# Editing a minibinder against a DJ-1/PfpI domain protein

The target is a DJ-1/PfpI domain-containing protein from Desulfobacterales, and the sequence used may be just one domain of it.

Target sequence: MTINTGIFIYNEVEVLDFAGPFEVFTTASRVKSRQTKNTQPFFNVFTIGEKKEVIRARGGLSIIPEYGVNGHPAIDLLIIPGGVVTAAGISAGIDMSLYLVSRLADSKLALDTARQMEYNWKQNP

Starting binder, 69 residues: MKKRYLFLTADNVKNPDKGFVVEATLKEAIKFALKSGVIVALVIDDKKFEVESVEEVDGIKVYKVKEVK

Structure prediction before any mutation:
Amino acid sequence: MTINTGIFIYNEVEVLDFAGPFEVFTTASRVKSRQTKNTQPFFNVFTIGEKKEVIRARGGLSIIPEYGVNGHPAIDLLIIPGGVVTAAGISAGIDMSLYLVSRLADSKLALDTARQMEYNWKQNP
Amino acid sequence: MKKRYLFLTADNVKNPDKGFVVEATLKEAIKFALKSGVIVALVIDDKKFEVESVEEVDGIKVYKVKEVK
């Protein structure tokens, strides 16, 4: 089973708001593939922009989305990084993404993913 | 091509019963999410849900729901 995971990116998006989830889901897929010796990724992660054109993340980082909104793969999970400046802080996207890994796969994979990233996961923020 | 998205905010990602369903195209869903502070949308086109209320926001139907077992 593969979960198609689209991450929407746009001009002035916070870098960690999209890169955090991207790193979590791709790392989780790599960890699971290693543990099961299955080369099919559990999370098939891709980026989506309004168009397949370069965007500038906040701070000036240039990124080319893999797809536009009109030509993307099927989507099972859509991550829309936005206005996440809340009491949860800048790492909230990583914490949330690890929670989604635990929900959509299992808690062991989420913990192993956090360990692989050397990330101190706050499971109950 | 409209789909059903279960929207979860940072405050309720652990409690899907507190989410809401938006019937929208992908483009409409993204615009709605950016205005509403939504961070996750799960595609649920083939799942049943119990509707508690319905409202329309900017031409998009928004359902407050409870997941059916």
């Amino acid at each position: 089973m593969t979960i198609n995971t689209g991450i929407f990116i746009y001009n002035e998006v916070e870098v960690l708001d999209f890169a955090g989830p991207f790193e979590v889901f791709t790392t989780a897929s790599r960890v699971k593939s290693r543990q099961t010796k299955n080369t099919q990724p559990f999370f098939n992660v891709f980026t989506i922009g309004e168009k397949k054109e370069v965007i500038r993340a906040r701070g000036g980082l240039s990124i080319i989305p893999e797809y536009g909104v009109n030509g993307h793969p099927a989507i099972d999970l859509l991550i829309i990084p936005g206005g996440v400046v809340t009491a949860a802080g800048i790492s909230a996207g990583i914490d949330m993404s690890l929670y989604l890994v635990s929900r959509l796969a299992d808690s062991k994979l989420a913990l192993d993913t956090a360990r692989q990233m050397e990330y101190n996961w706050k499971q109950n923020p | 091509m409209k789909k059903r998205y279960l929207f979860l905010t940072a405050d309720n990602v652990k409690n899907p019963d507190k989410g809401f369903v938006v019937e929208a195209t992908l483009k409409e869903a993204i615009k709605f999410a950016l205005k509403s502070g939504v961070i996750v949308a799960l595609v649920i086109d083939d799942k049943k849900f119990e509707v508690e209320s319905v409202e329309e926001v900017d031409g998009i139907k928004v359902y407050k729901v409870k997941e059916v077992k």

The site centres on an exposed target strand, Leu77 to Ile80. The binder's third strand pairs with it, its first helix covers the target's Phe8, Val69 and Ile75, and a loop meets the target helix bearing Met96, Tyr99, Leu100 and Arg103.

Every structure and binding outcome here comes from computation, with nothing measured. All edits are to the binder, and target residues are marked as such. Each design is compared with the working design, the best so far, initially the starting binder.

## 1. Positions 33 and 41

Is changing alanine 33 to leucine and alanine 41 to isoleucine predicted to strengthen or weaken the complex?

It weakens it greatly, leaving no reliable placement for the binder. Ala33 lies against the target's Ile80, and Ala41 against its Leu78. Larger side chains may crowd this seam, though either edit could be responsible.

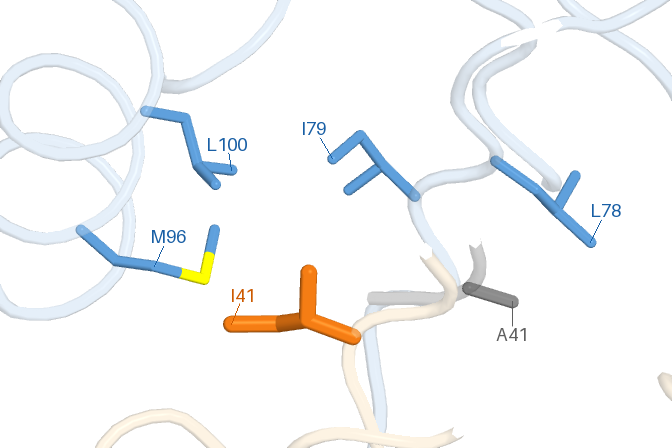
Alanine 41 to isoleucine, overlaid on the earlier pose near target Leu78 and Ile79, with the old side chain gray, the new orange and target residues blue. In every panel, a dashed line is a polar contact in that particular model; only those that persist from model to model count as bonds in the text.

## 2. Positions 14 and 30

Could you say whether lysine 14 to isoleucine, with isoleucine 30 to aspartate, tightens or loosens the modelled grip?

It loosens it sharply, and the binding geometry becomes uncertain. Lys14 touches the target's Tyr99 and hydrogen-bonds to its Gln123 backbone. Ile30 covers target Phe8, where burying a charged aspartate would plausibly be costly.

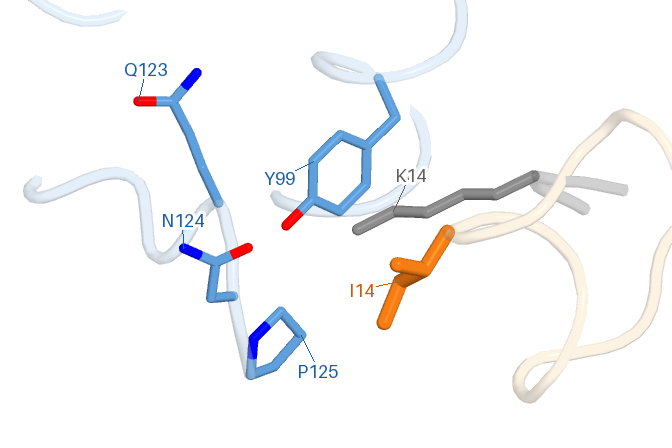
Lysine 14 to isoleucine, near target Tyr99 and Gln123.

## 3. Positions 26 and 30

True or false: leucine 26 to isoleucine and isoleucine 30 to glycine change predicted binding very little.

False; it deteriorates severely, with no dependable pose. Leu26 nestles among the target's Val69, His72, Ile75 and Leu78, and isoleucine branches differently. Glycine removes the side chain covering target Phe8 and may also destabilize the helix.

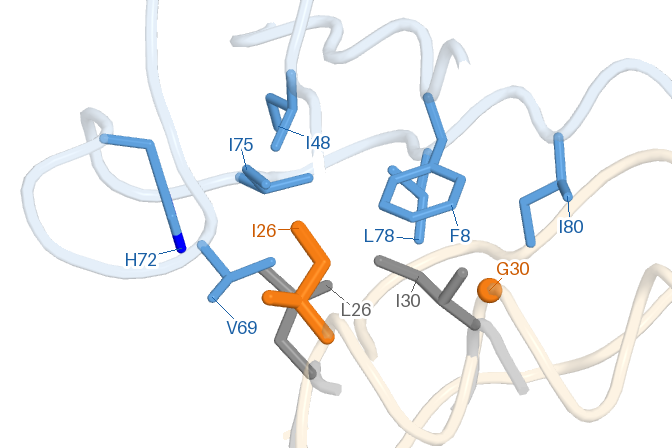
Leucine 26 to isoleucine and isoleucine 30 to glycine, near target Phe8, Val69 and Leu78.

## 4. Positions 26, 33, 34 and 41

Do leucine 26 to serine, alanine 33 to leucine, leucine 34 to tyrosine and alanine 41 to valine strengthen or weaken the computed complex?

They weaken it greatly, and no convincing arrangement emerges. Serine offers little to the hydrophobic patch around target Leu78, while positions 33 and 34 both grow beside target Ile80. The four effects cannot be separated.

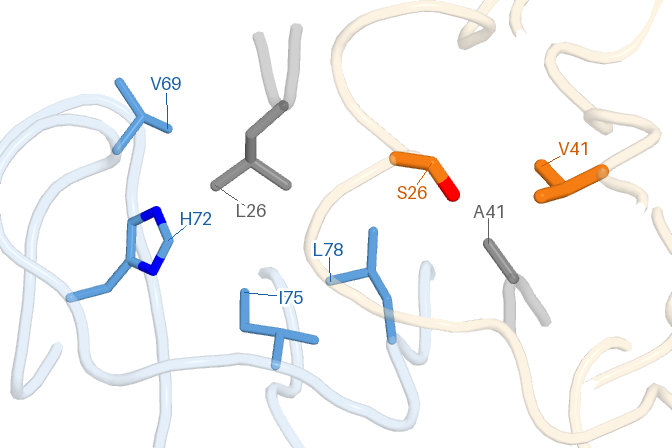
Leucine 26 to serine and alanine 41 to valine, overlaid on the earlier pose near target Val69, Ile75 and Leu78.

## 5. Positions 14 and 41

Would you expect lysine 14 to leucine and alanine 41 to glutamate to tighten or loosen the grip?

The predicted grip loosens, and the pose is unresolved. Leucine gives up lysine's polar tip near target Gln123. Glutamate brings a charge to where Ala41 meets target Leu78, probably a poor match.

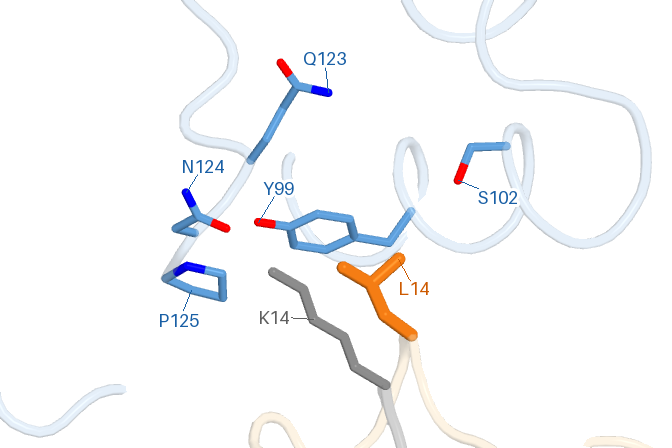
Lysine 14 to leucine, near target Tyr99 and Gln123.

## 6. Positions 14 and 41

True or false: lysine 14 to glutamate and alanine 41 to isoleucine have little effect on modelled binding.

True, and the working design stays. Glu14 still touches target Tyr99, hydrogen-bonding there in place of target Gln123. Ile41 keeps the strand pairing and adds contact with target Ile80, which Ala33 loses. Since isoleucine can fit here, Leu33 becomes the likelier problem in design 1.

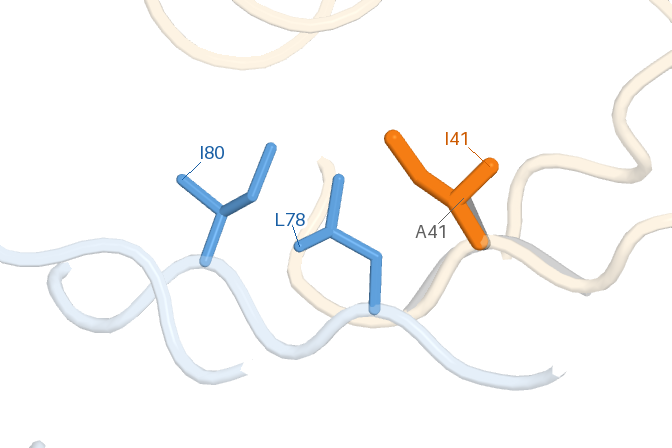
Alanine 41 to isoleucine, near target Leu78 and Ile80.

## 7. Positions 16 and 39

Do proline 16 to arginine and isoleucine 39 to asparagine strengthen or weaken the predicted complex?

They strengthen it, and both enter the working design. Asn39 gives up contact with target Met96 but keeps the backbone pairing with target Ile80 and adds another hydrogen bond to that backbone. A short amide suits an exposed strand edge. Tyr5 also reaches target Leu78, and Val40 target Ile79. Arg16 loses proline's contact with target Arg103, so Asn39 looks the likelier contributor, though it is not tested alone.

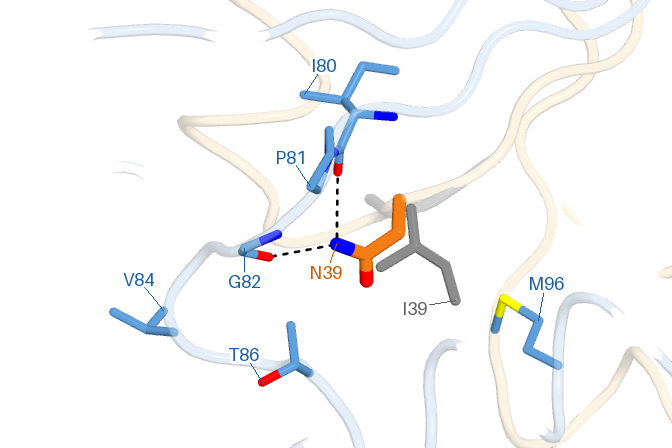
Isoleucine 39 to asparagine, near target Ile80, Gly82 and Met96.

## 8. Positions 26, 30, 40 and 42

Can you tell how leucine 26 to histidine, isoleucine 30 to asparagine, valine 40 to tyrosine and leucine 42 to lysine affect the modelled grip?

It becomes far weaker, with no trustworthy pose. Four hydrophobic contacts change at once, including Val40's with the target's Ile79, Met96 and Leu100. Tyrosine may be too large there, and Lys42 may be repelled by target Arg103.

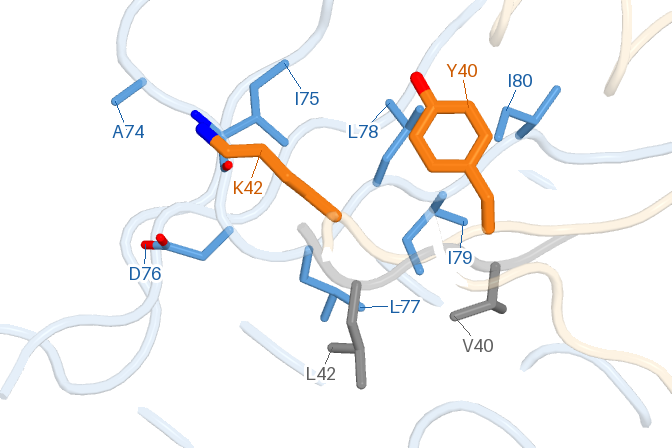
Valine 40 to tyrosine and leucine 42 to lysine, overlaid on the earlier pose near target Leu77, Leu78 and Ile79.

## 9. Positions 26, 37, 39 and 41

True or false: leucine 26 to tyrosine, glycine 37 to methionine, asparagine 39 to phenylalanine and alanine 41 to phenylalanine barely alter predicted binding.

False; it deteriorates. Each new side chain finds a target partner: Tyr26 hydrogen-bonds to His72, Met37 meets Gly82, Phe39 meets Ile79 and Met96, and Phe41 meets Leu78. But the binder shifts, Ile30 leaves target Phe8, and Asn39's extra hydrogen bond is gone. The added bulk seems to displace the existing fit.

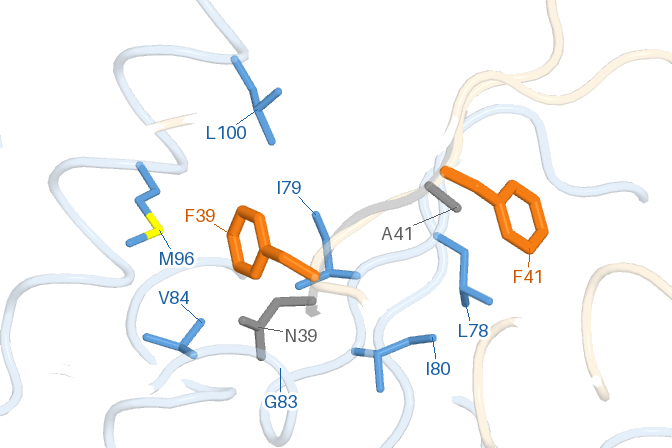
Asparagine 39 and alanine 41 to phenylalanine, near target Leu78, Ile79 and Met96.

## 10. Positions 39 and 43

Do asparagine 39 to glutamine and valine 43 to proline strengthen or weaken the computed complex?

They weaken it greatly. The longer Gln39 touches target Met96 but loses the extra bond to target Ile80. Pro43 still contacts the target's Ile75 and Asp76, yet the backbone hydrogen bond to the latter disappears. Proline has no backbone NH to donate, so the strand pairing probably frays.

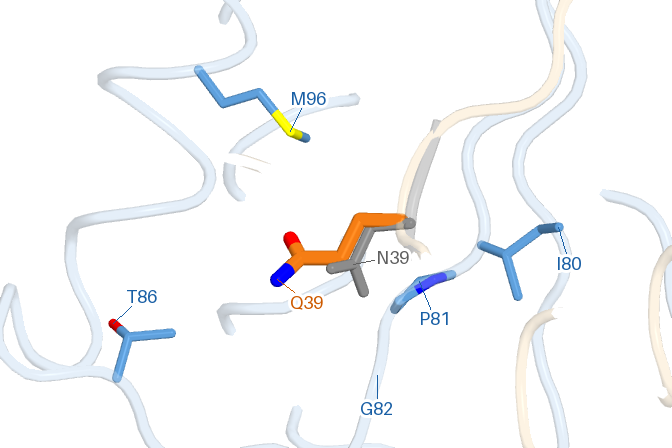
Asparagine 39 to glutamine, near target Ile80 and Met96.

## 11. Position 14

Would you say lysine 14 to leucine tightens or loosens the predicted grip?

Neither; it is essentially unchanged, and lysine stays. In this working design Lys14 only grazes target Tyr99, and leucine's fuller contact brings no clear benefit. That points to Glu41 as the trouble in design 5, although the background differs.

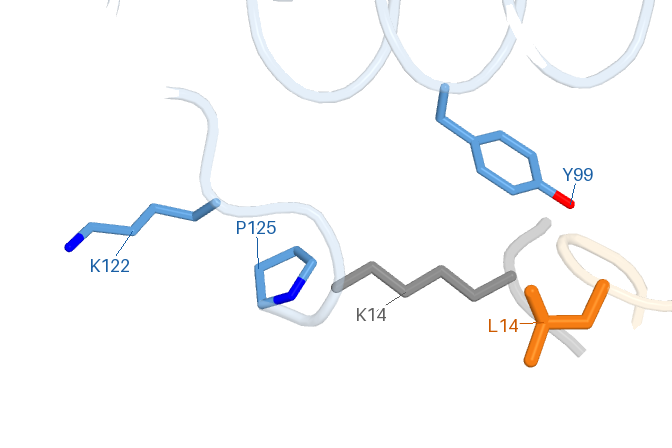
Lysine 14 to leucine, near target Tyr99 and Pro125.

## 12. Positions 26 and 34

True or false: leucine 26 to phenylalanine and leucine 34 to valine leave modelled binding much as it is.

True, so neither is kept. Phe26 retains leucine's partners and also reaches target Ile48, showing that the patch can take a hydrophobic ring. Val34 withdraws from target Tyr10 and only brushes target Ile80. The edits may offset each other, or both matter little.

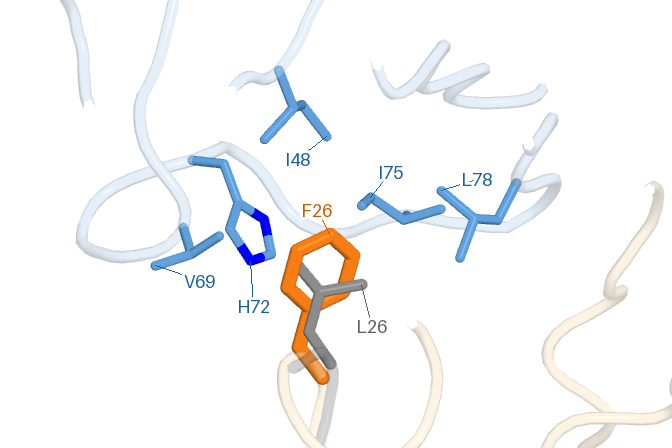
Leucine 26 to phenylalanine, among target Ile48, Val69, His72, Ile75 and Leu78.

## 13. Positions 40 and 41

Are valine 40 to alanine and alanine 41 to glutamine predicted to strengthen or weaken the complex?

They weaken it. Alanine scarcely reaches the hydrophobic surface that Val40 covers at the target's Ile79, Met96 and Leu100. Gln41 keeps the pairing and touches target Leu78, but Asn39 loses its extra hydrogen bond. Underfilling position 40 is a plausible cause.

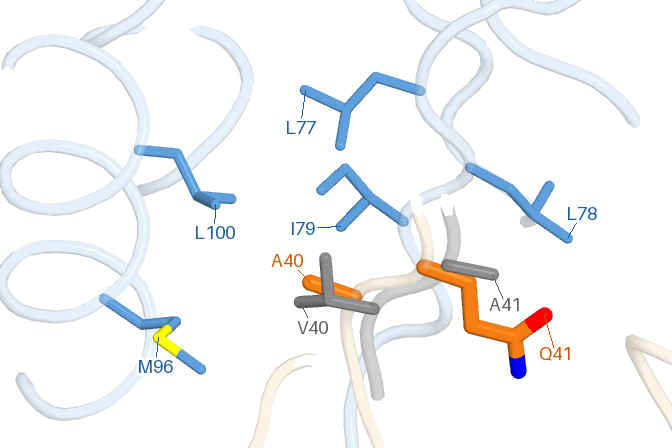
Valine 40 to alanine and alanine 41 to glutamine, near target Leu78, Ile79 and Leu100.

## 14. Positions 33 and 34

Could you judge whether alanine 33 to serine and leucine 34 to valine tighten or loosen the computed grip?

Neither; the working design stands. Serine is small enough to keep alanine's place against target Ile80, while Val34 has no lasting contact, suggesting that Leu34 is dispensable. Asn39's extra bond also goes, perhaps offset by a new one from Asn12 to target Arg103.

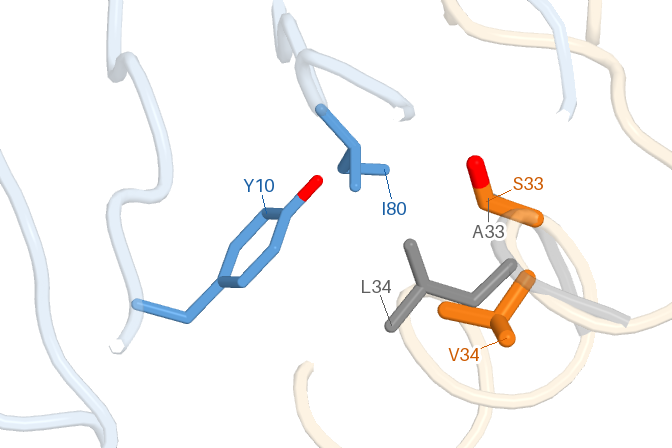
Alanine 33 to serine and leucine 34 to valine, near target Tyr10 and Ile80.

## 15. Positions 14, 17, 27 and 41

True or false: lysine 14 to glutamate, aspartate 17 to lysine, lysine 27 to glutamate and alanine 41 to valine hardly affect predicted binding.

False; it deteriorates. Two salt bridges vanish, Asp17 with target Arg103 and Lys27 with target Glu50, and Glu27 now faces a like charge. Glu14 drifts off target Tyr99, while Val41 touches target Leu78. Given design 6, the reversals at 17 and 27 are the stronger suspects.

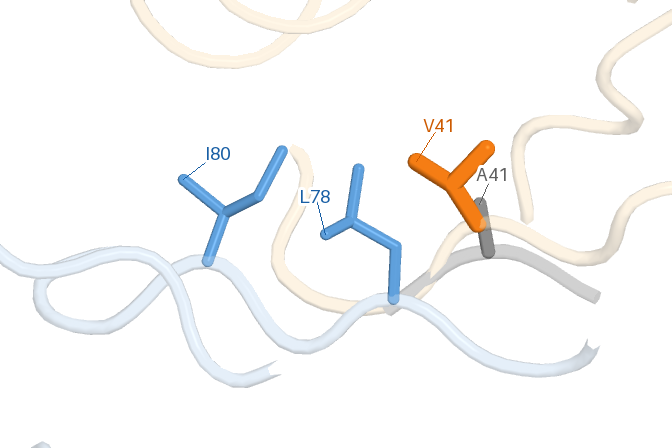
Alanine 41 to valine, near target Leu78 and Ile80.

## 16. Positions 5 and 42

Do tyrosine 5 to valine and leucine 42 to tyrosine strengthen or weaken the modelled complex?

They weaken it greatly. Val5 falls short of target Leu78, and Tyr42 keeps target Leu77 but loses target Leu104. The binder shifts, pulling Val40 off the target's Ile79 and Leu100. A new salt bridge from Glu67 to target Arg103 apparently cannot compensate.

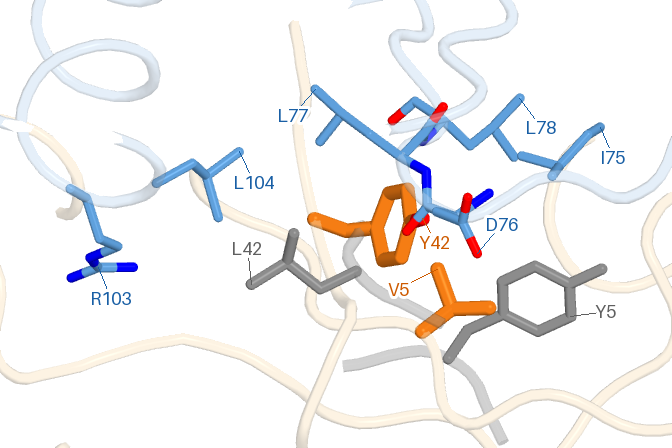
Leucine 42 to tyrosine and tyrosine 5 to valine, near target Leu77, Leu78 and Leu104.

## 17. Positions 10, 34, 41 and 42

What would you expect alanine 10 to valine, leucine 34 to glutamine, alanine 41 to glycine and leucine 42 to glutamate to do to the grip?

The predicted grip tightens, and all four join the working design. Val10 gains a hydrophobic contact with target Met96, and Glu42 trades leucine's packing for a salt bridge with target Arg103. Gly41 keeps the backbone bond to target Leu78, while Gln34 only skims the surface. The two new contacts are plausible sources of the gain, but neither is isolated.

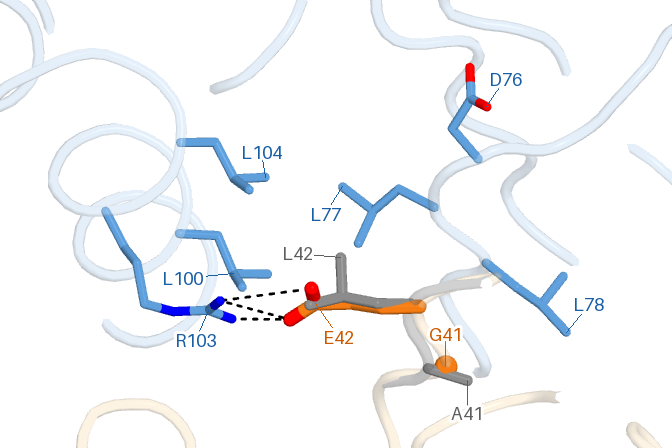
Leucine 42 to glutamate and alanine 41 to glycine, near target Leu77, Leu78 and Arg103.

## 18. Position 38

True or false: valine 38 to alanine changes computed binding very little.

False; it improves, and the edit is kept. Both side chains merely graze target Ile80, so direct contact does not explain it. Elsewhere Phe7 gains target Ile80, Val10 target Ala92, and Asn39 target Met96. The smaller residue may let its neighbours settle closer.

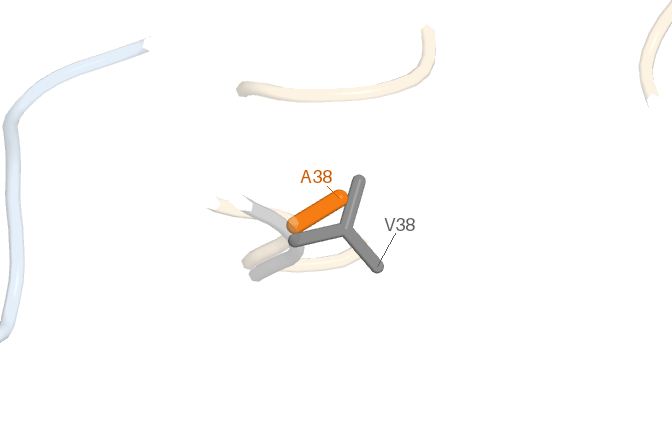
Valine 38 to alanine, with no target residue near enough to draw.

## What this target wants

Design 18 is the best overall, with a confidently modelled interface and far better predicted binding than the start. It carries Val10, Arg16, Gln34, Ala38, Asn39, Gly41 and Glu42.

Final sequence: MKKRYLFLTVDNVKNRDKGFVVEATLKEAIKFAQKSGANVGEVIDDKKFEVESVEEVDGIKVYKVKEVK

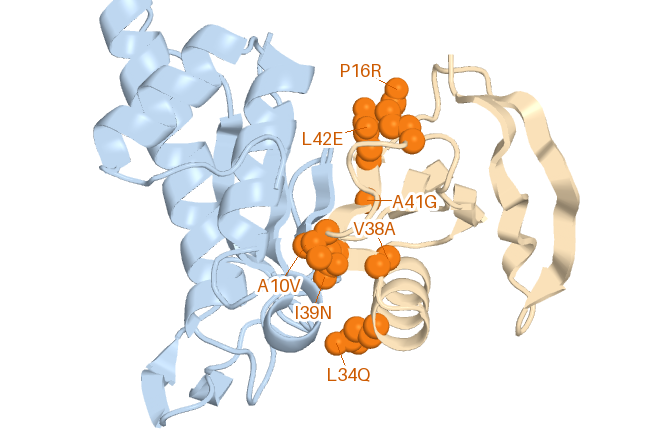
The final complex, with the target pale blue, the binder pale orange and side chains that differ from the start as orange spheres.

The predictions favor an unbroken strand pairing, from binder positions 39, 41 and 43 to the target's Ile80, Leu78 and Asp76. Asparagine at 39 adds hydrogen bonds to the target backbone, while 41 can pair with no side chain at all.

On one side of that strand they favor leucine or phenylalanine at 26, isoleucine at 30 over target Phe8, a small residue at 33 and tyrosine at 5. On the other, valines at 10, 13 and 40 cover the target helix around Met96. Lys27 and Glu42 complement the target's Glu50 and Arg103. Alanine is preferred to valine at 38, and positions 14 and 34 appear tolerant.

Most edits are tested in groups, so the cautions are inferences: avoid proline at 43, polar residues or glycine at 30, bulk at 33, a much smaller or larger residue at 40, and reversed charges at 17 and 27.